# Nanobody recognition of a helical Hpt surface

The target, an Hpt domain-containing protein from Sphingomonadales, poses a problem of mixed chemistry. Its largely helical site places leucines and a phenylalanine among arginines, glutamines and serines, so a binder must cover nonpolar surface without stranding the polar groups beside it. The binder here is a 126-residue nanobody.

Target sequence: MALVRPSASSRRCAMQDVDQQRIAQLLTLLGEERLLALGEQFAAALRDLPTQPPAHIGEILHRLKGSAASLGFPGIAGHLAAAEIGDYQLPQLAGHADGIAPCLLAAIHEASRQR

Starting nanobody: QVQLVESGGGLVQAGGSLRLSCAASGNIFDLNIVGWYRQTPGSQRELVATIVRLSVGTAGNTNYVDSVKGRFTISGDNAKNTVYLQMSSLKPEDTAVYYCNLIDLGVSPSDTYNYWGQGTQVTVSS

Predicted structure:
């Protein structure tokens, strides 16, 4: 049995639990350009987590959890849920930001191929 | 259950301005698409502008039909669950009933809900 490995290219998606069906729906409703722009806004919000005021962090994590699920990133939503109760560190969450765009692009490519 | 209430319509002279509001009541998901449409008697509703709203970190992701670019601006206030259409340099051909539309996108594809307001009349006189 042959192992399928991700490409070593700079555009590879490292996430395993991206919601392909959700991203395909969003592609249909928004188009590629608008969907990628939303991904960048979400990635920026993840990057900013370590700098957020402690008094506001719980509300921000809760909102980001919903945004993650809505954009098709249930794994990141799970990490955000863990962070809400102190079981996941803010810098680790921020570290996922760079993976958002490659994983959206990969899912968009897959959705376009099947249509 | 979500209800949309439009306001801000009225009578204005050509060249004037109006600001329409669409306030959403009830619980909405973190991702939704709000659009302004307009309709004249005997015609289908025409898309005017859309904004995509995400609850955290959103800059307005907006789009406009060509006939209103540079004259109309769609924007949102997430704290008030309200979307605005700022209309400037109004022309008689902008006369229509303006409708707010919200497509509320739940996590599951089956949790997509489509809401319409009742409309607000905009009349632009020469």
């Amino acid at each position: 049995m042959a192992l399928v490995r991700p490409s070593a290219s700079s555009r590879r998606c490292a996430m395993q639990d991206v919601d392909q069906q959700r991203i395909a729906q969003l592609l249909t409703l928004l188009g590629e350009e608008r969907l990628l722009a939303l991904g960048e806004q979400f990635a920026a919000a993840l990057r900013d987590l370590p700098t957020q005021p402690p008094a506001h962090i719980g509300e921000i994590l809760h909102r980001l959890k919903g945004s993650a699920a809505s954009l098709g990133f249930p794994g990141i939503a799970g990490h955000l849920a863990a962070a809400e109760i102190g079981d996941y560190q803010l810098p680790q969450l921020a570290g996922h930001a760079d993976g958002i765009a490659p994983c959206l692009l990969a899912a968009i490519h897959e959705a376009s191929r099947q249509r | 259950q979500v209800q949309l209430v439009e306001s801000g319509g009225g009578l204005v002279q050509a060249g004037g301005s109006l600001r329409l509001s669409c306030a959403a009541s009830g619980n909405i998901f973190d991702l939704n698409i709000v659009g302004w449409y307009r309709q004249t008697p005997g015609s289908q509703r025409e898309l005017v502008a859309t904004i995509v709203r995400l609850s955290v970190g959103t800059a307005g992701n907006t789009n406009y039909v060509d006939s209103v670019k540079g004259r109309f601006t769609i924007s949102g206030d997430n704290a008030k669950n309200t979307v605005y259409l700022q209309m400037s340099s109004l022309k008689p051909e902008d006369t229509a009933v303006y409708y707010c539309n919200l497509i509320d996108l739940g996590v599951s594809p089956s949790d997509t809900y489509n809401y319409w307001g009742q409309g607000t009349q905009v009349t632009v006189s020469s």

Residues are numbered sequentially along each chain, with no antibody scheme. All structures and rankings are predictions of the interface, and none has been checked by experiment. Each trial makes replacements in the nanobody and is compared with the parent, the best design up to that point.

## The loops against the helices

Trial 1 combines D30L in CDR1 with L105D in CDR3 and ranks far worse. In the parent, D30 rests on target G66, while L105 lies against target L29 and hydrogen-bonds through its backbone to target R22. The variant has no reliable pose. A carboxylate beside a leucine is a plausible cause, but the two replacements cannot be separated.

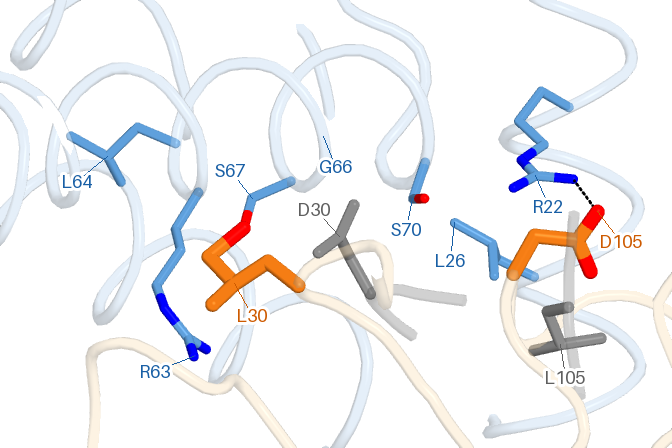
D30L and L105D near target R22, L26 and G66, with old side chains gray, new ones orange and target residues blue. Each close-up shows one of several predicted models, with close polar atoms joined by dashes; the text follows the consensus of the predictions, so the two can differ.

L105W alone, in trial 2, also ranks far worse. Again the model cannot place the binder with confidence, so nothing can be said of what succeeds the leucine's contacts. Tryptophan is largely nonpolar, which suggests that the difficulty is the size or shape of its double ring.

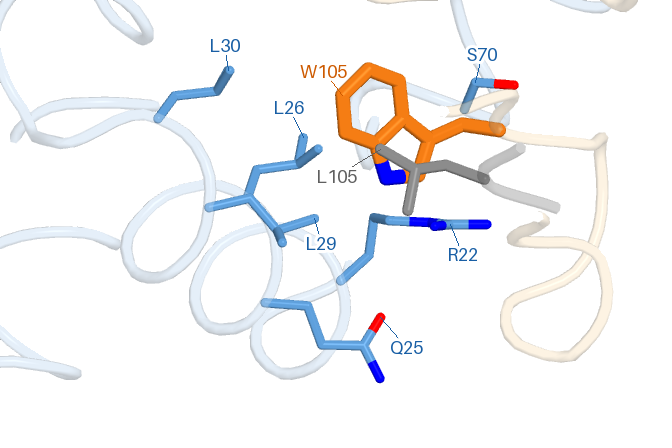
L105W with target R22, L26, L29 and S70.

Trial 3 makes I51L and L54R in CDR2, and the design ranks far below the parent. Position 51 only grazes target R34 beforehand and has no stable contact afterwards. L54 sits against target S67 and L71, whereas the arginine reaches target A45 in a shifted pose. Binder L31 leaves target L26 and S70, and binder T50 loses its hydrogen bond to target R34. A long, charged side chain probably suits the leucine's place poorly.

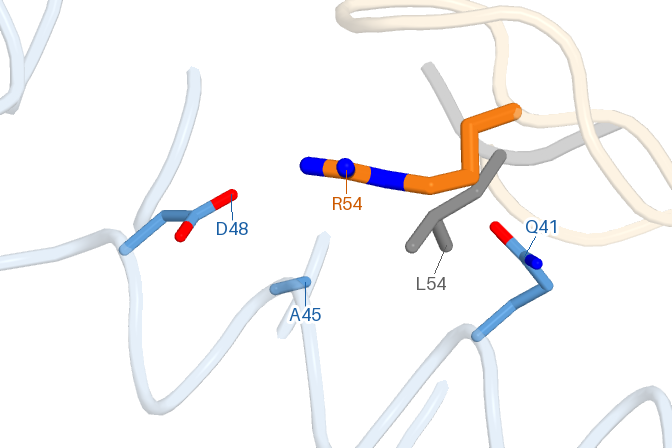
L54R near target Q41, A45 and D48, with the old binder laid onto the new pose.

G57F in CDR2 and L105F, together in trial 4, rank better and give a new parent. Glycine scarcely reaches target Q41, but F57 covers target Q41, F42 and A45. F105 keeps the contact with target L29, extends over R22 and L26, and has a backbone hydrogen bond to S70 instead of R22. Binder S55 loses its bond to target S67. Added packing is the likely benefit, though neither ring can be credited alone.

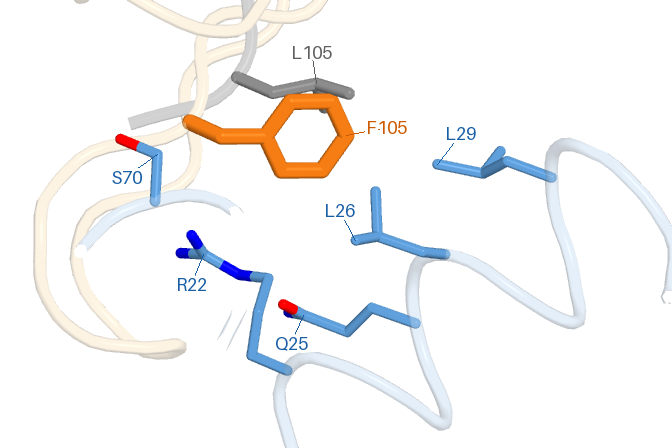
L105F among target R22, L26, L29 and S70.

With F105E and G106D in CDR3, trial 5 ranks far worse. E105 forms a salt bridge with target R22 and still touches L29, but loses L26 and S70. The backbone hydrogen bonds from binder positions 106 and 108 to target R22 also disappear. The ion pair apparently does not repay the lost packing and backbone bonds.

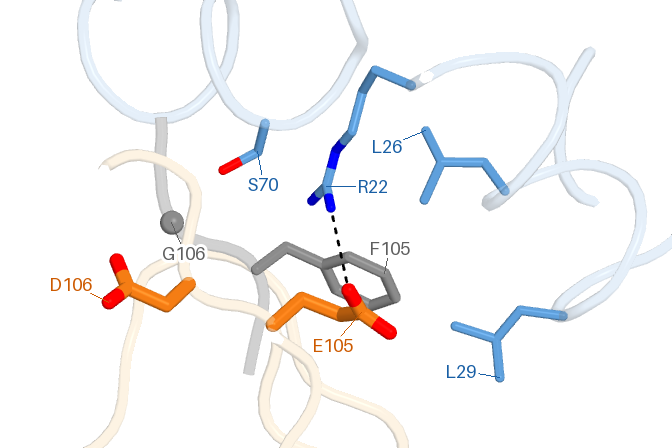
F105E and G106D with target R22, L26, L29 and S70.

## The nonpolar core and its borders

Trial 6 pairs the CDR2 replacements T50K and L54Y, and ranks far worse. T50 hydrogen-bonds to target R34, while the lysine bonds instead to the backbone of target L29. Y54 keeps the leucine's contacts with target L38 and S67 and adds F42. Binder N61 loses its backbone bond to target R34, and binder V52 leaves target L30. Bringing a positive charge near the arginine may be what disturbs this region.

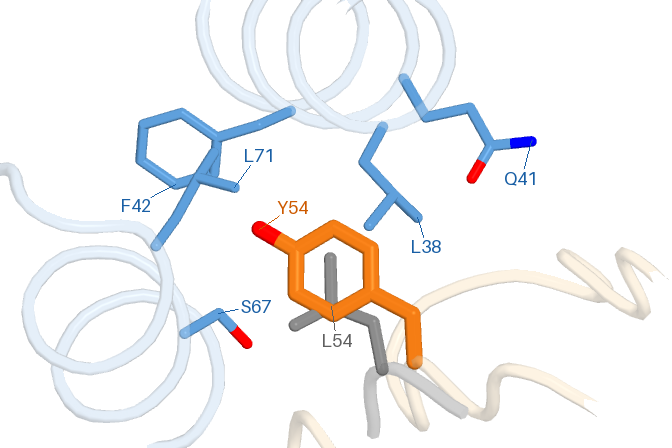
L54Y with target L38, F42, S67 and L71.

The CDR1 pair L31Y and I33L ranks far worse in trial 7. Y31 adds target L38 and L71 to the leucine's L26 and S70, but position 33 gives up target L29 and retains only L30. Binder D30 and L54 come away from target G66 and S67, respectively. The larger ring may gain its contacts by displacing its neighbours, although the reshaped side chain at 33 could also be responsible.

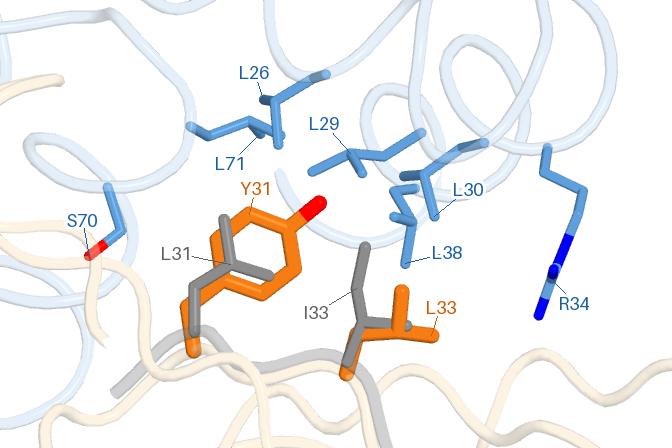
L31Y and I33L with target L26, L29, L30, L38, S70 and L71.

Trial 8 introduces V107Q and S108D in CDR3 and ranks worse. The valine's packing on target A69 and the serine's backbone bond to target R22 both go, and the new residues only brush R22. An acid near this arginine again seems a poor exchange for a backbone bond.

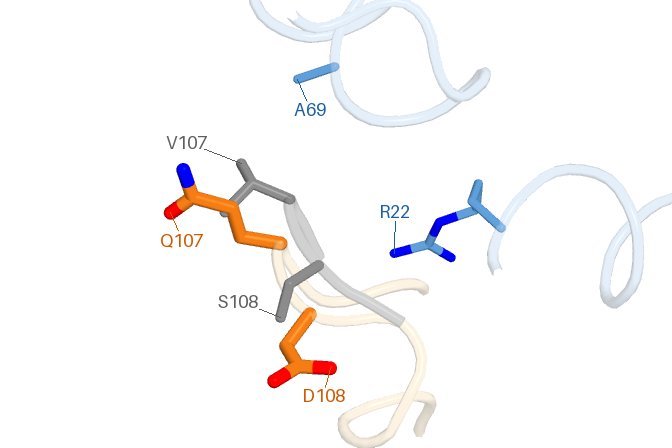
V107Q and S108D with target R22 and A69.

I28L in CDR1, the sole replacement of trial 9, ranks better and is carried forward. Neither side chain contacts the target consistently, and binder T112 loses a hydrogen bond to target R22. The contacts do not explain the gain.

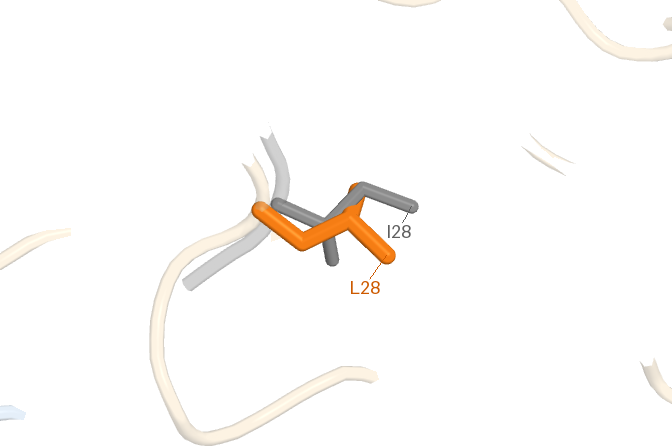
I28L, with no target residue close enough to be drawn.

In trial 10, F57L and V107P rank better, and both pass into the parent. L57 keeps target Q41 but releases F42 and A45, while proline exchanges the valine's packing on target A69 for glancing contact with D19, A69 and S70. Elsewhere, binder L54 reaches target F42, and both S55 and the backbone of V56 hydrogen-bond to target S67. The smaller side chain may let CDR2 settle closer, or proline may stiffen CDR3.

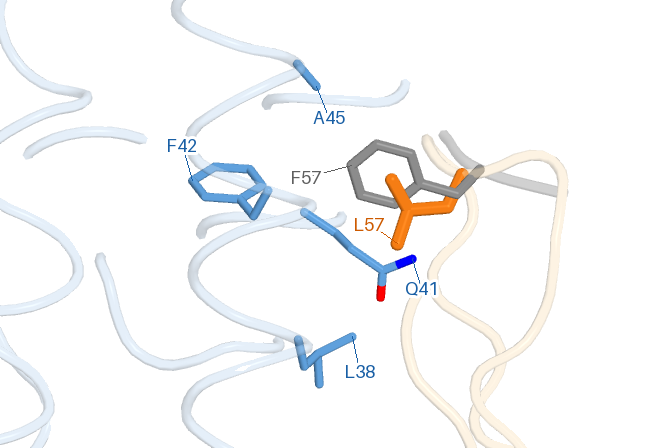
F57L with target L38, Q41, F42 and A45.

Trial 11, with V52Y in CDR2 and S108E, ranks worse. V52 packs between target L30 and L38. The tyrosine trades L38 for R34, and binder T50 and N61 each lose a hydrogen bond to that arginine. E108 preserves the backbone bond to target R22 but brings its charge close to target D19. Either crowding or repulsion could account for the decline.

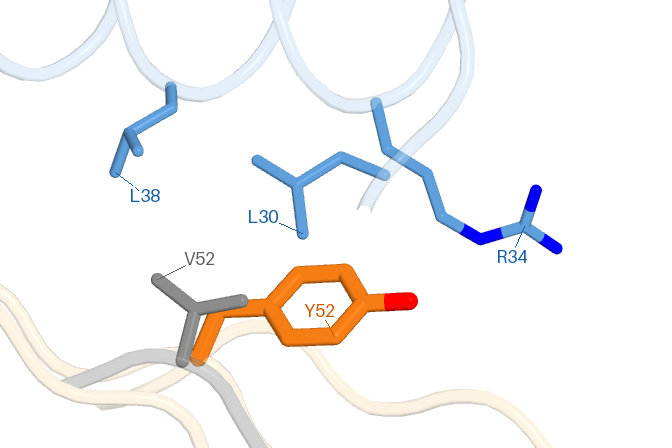
V52Y with target L30, R34 and L38.

## The CDR2 and CDR3 flanks

L57Q leaves the ranking about level in trial 12, and the parent is kept. Glutamine lies against target Q41 as leucine does. Binder V56 loses its backbone bond to target S67, while binder D30 and L31 gain contacts with target S67 and L38. Position 57 appears not to require a nonpolar side chain.

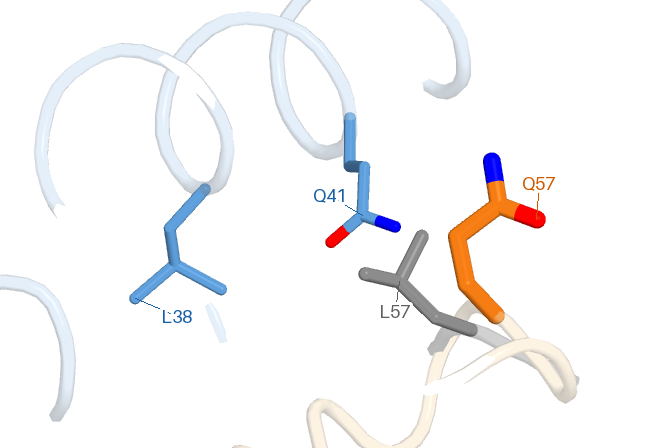
L57Q with target L38 and Q41.

Trial 13 combines L54Y with P107L and ranks about the same, so neither is adopted. Y54 keeps target L38 and S67, exchanges F42 for L71, and hydrogen-bonds to the S67 backbone. L107 packs against target A69, which proline only skims. Tyrosine can thus be accommodated at 54, making T50K the likelier culprit in trial 6, although the parents differ.

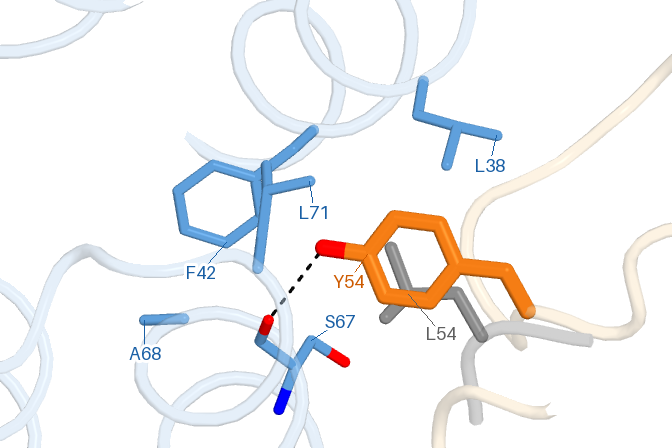
L54Y with target L38, F42, S67, A68 and L71.

D30V and G106R rank worse in trial 14. Their own contacts persist, with position 30 on target G66 and the backbone of 106 bonded to target R22. The losses are in CDR2, where L54 leaves target F42 and both S55 and V56 lose their bonds to target S67. The effect may be indirect and cannot be assigned to either replacement.

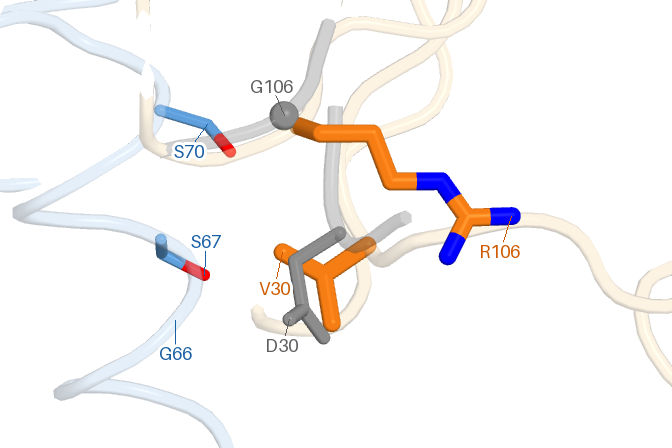
D30V and G106R with target G66, S67 and S70.

Trial 15 makes I103M and G106Y in CDR3 and ranks below the parent. Methionine keeps the contact with target L29, and tyrosine keeps the backbone bond to target R22. However, binder L31, L54 and V56 lose target L71, F42 and R63, respectively. Glycine at 106 may permit a loop shape that larger residues strain, though it is never replaced alone.

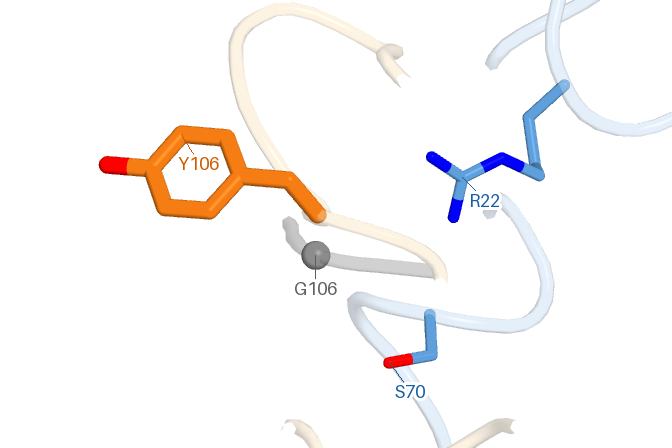
G106Y with target R22 and S70.

A59L in CDR2 makes no appreciable difference to the ranking in trial 16 and is not retained. Leucine, like alanine, only grazes target Q41, so the added bulk seems to find nothing useful to cover.

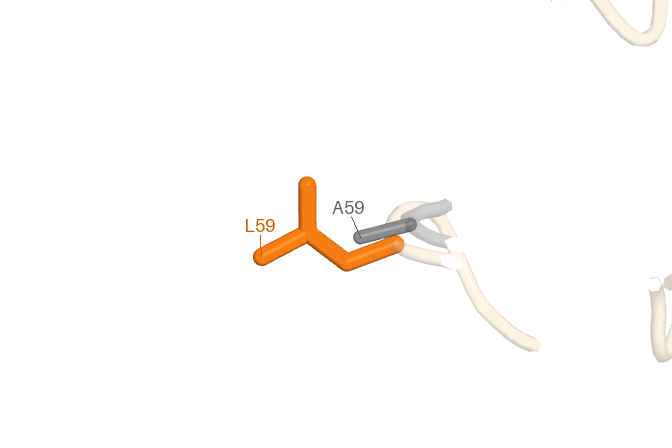
A59L, with no target residue close enough to be drawn.

## What the site asks of a binder

The best design is that of trial 10, which differs from the start by I28L, G57L, L105F and V107P. It ranks far better than the starting nanobody, and its interface is predicted with confidence.

Final sequence: QVQLVESGGGLVQAGGSLRLSCAASGNLFDLNIVGWYRQTPGSQRELVATIVRLSVLTAGNTNYVDSVKGRFTISGDNAKNTVYLQMSSLKPEDTAVYYCNLIDFGPSPSDTYNYWGQGTQVTVSS

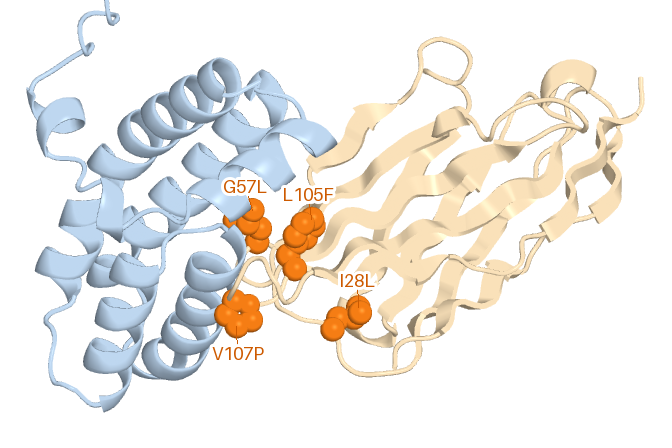
The whole final complex, with the target pale blue, the binder pale orange and side chains that differ from the start as orange spheres.

The predictions favor moderately sized nonpolar side chains over target L26, L29, L30, L38, F42 and L71, supplied by binder L31, I33, V52, L54 and I103. At binder position 105 they favor phenylalanine, which spans target R22, L26 and L29. The polar border is held by uncharged partners: binder T50 and N61 for target R34, S55 and the V56 backbone for target S67, and T112 with the G106 and S108 backbones for target R22. Binder positions 57 and 59 appear more permissive.

The clearest thing to avoid is tryptophan at binder position 105. With the caution that these come from paired replacements, the predictions also disfavor acids at 105 and 108, positive charges at 50 and 54, tyrosine at 31 and 52, and the loss of glycine at 106. Overall, they favor covering the target's leucines while preserving the hydrogen bonds around them, rather than meeting its arginines with opposite charges.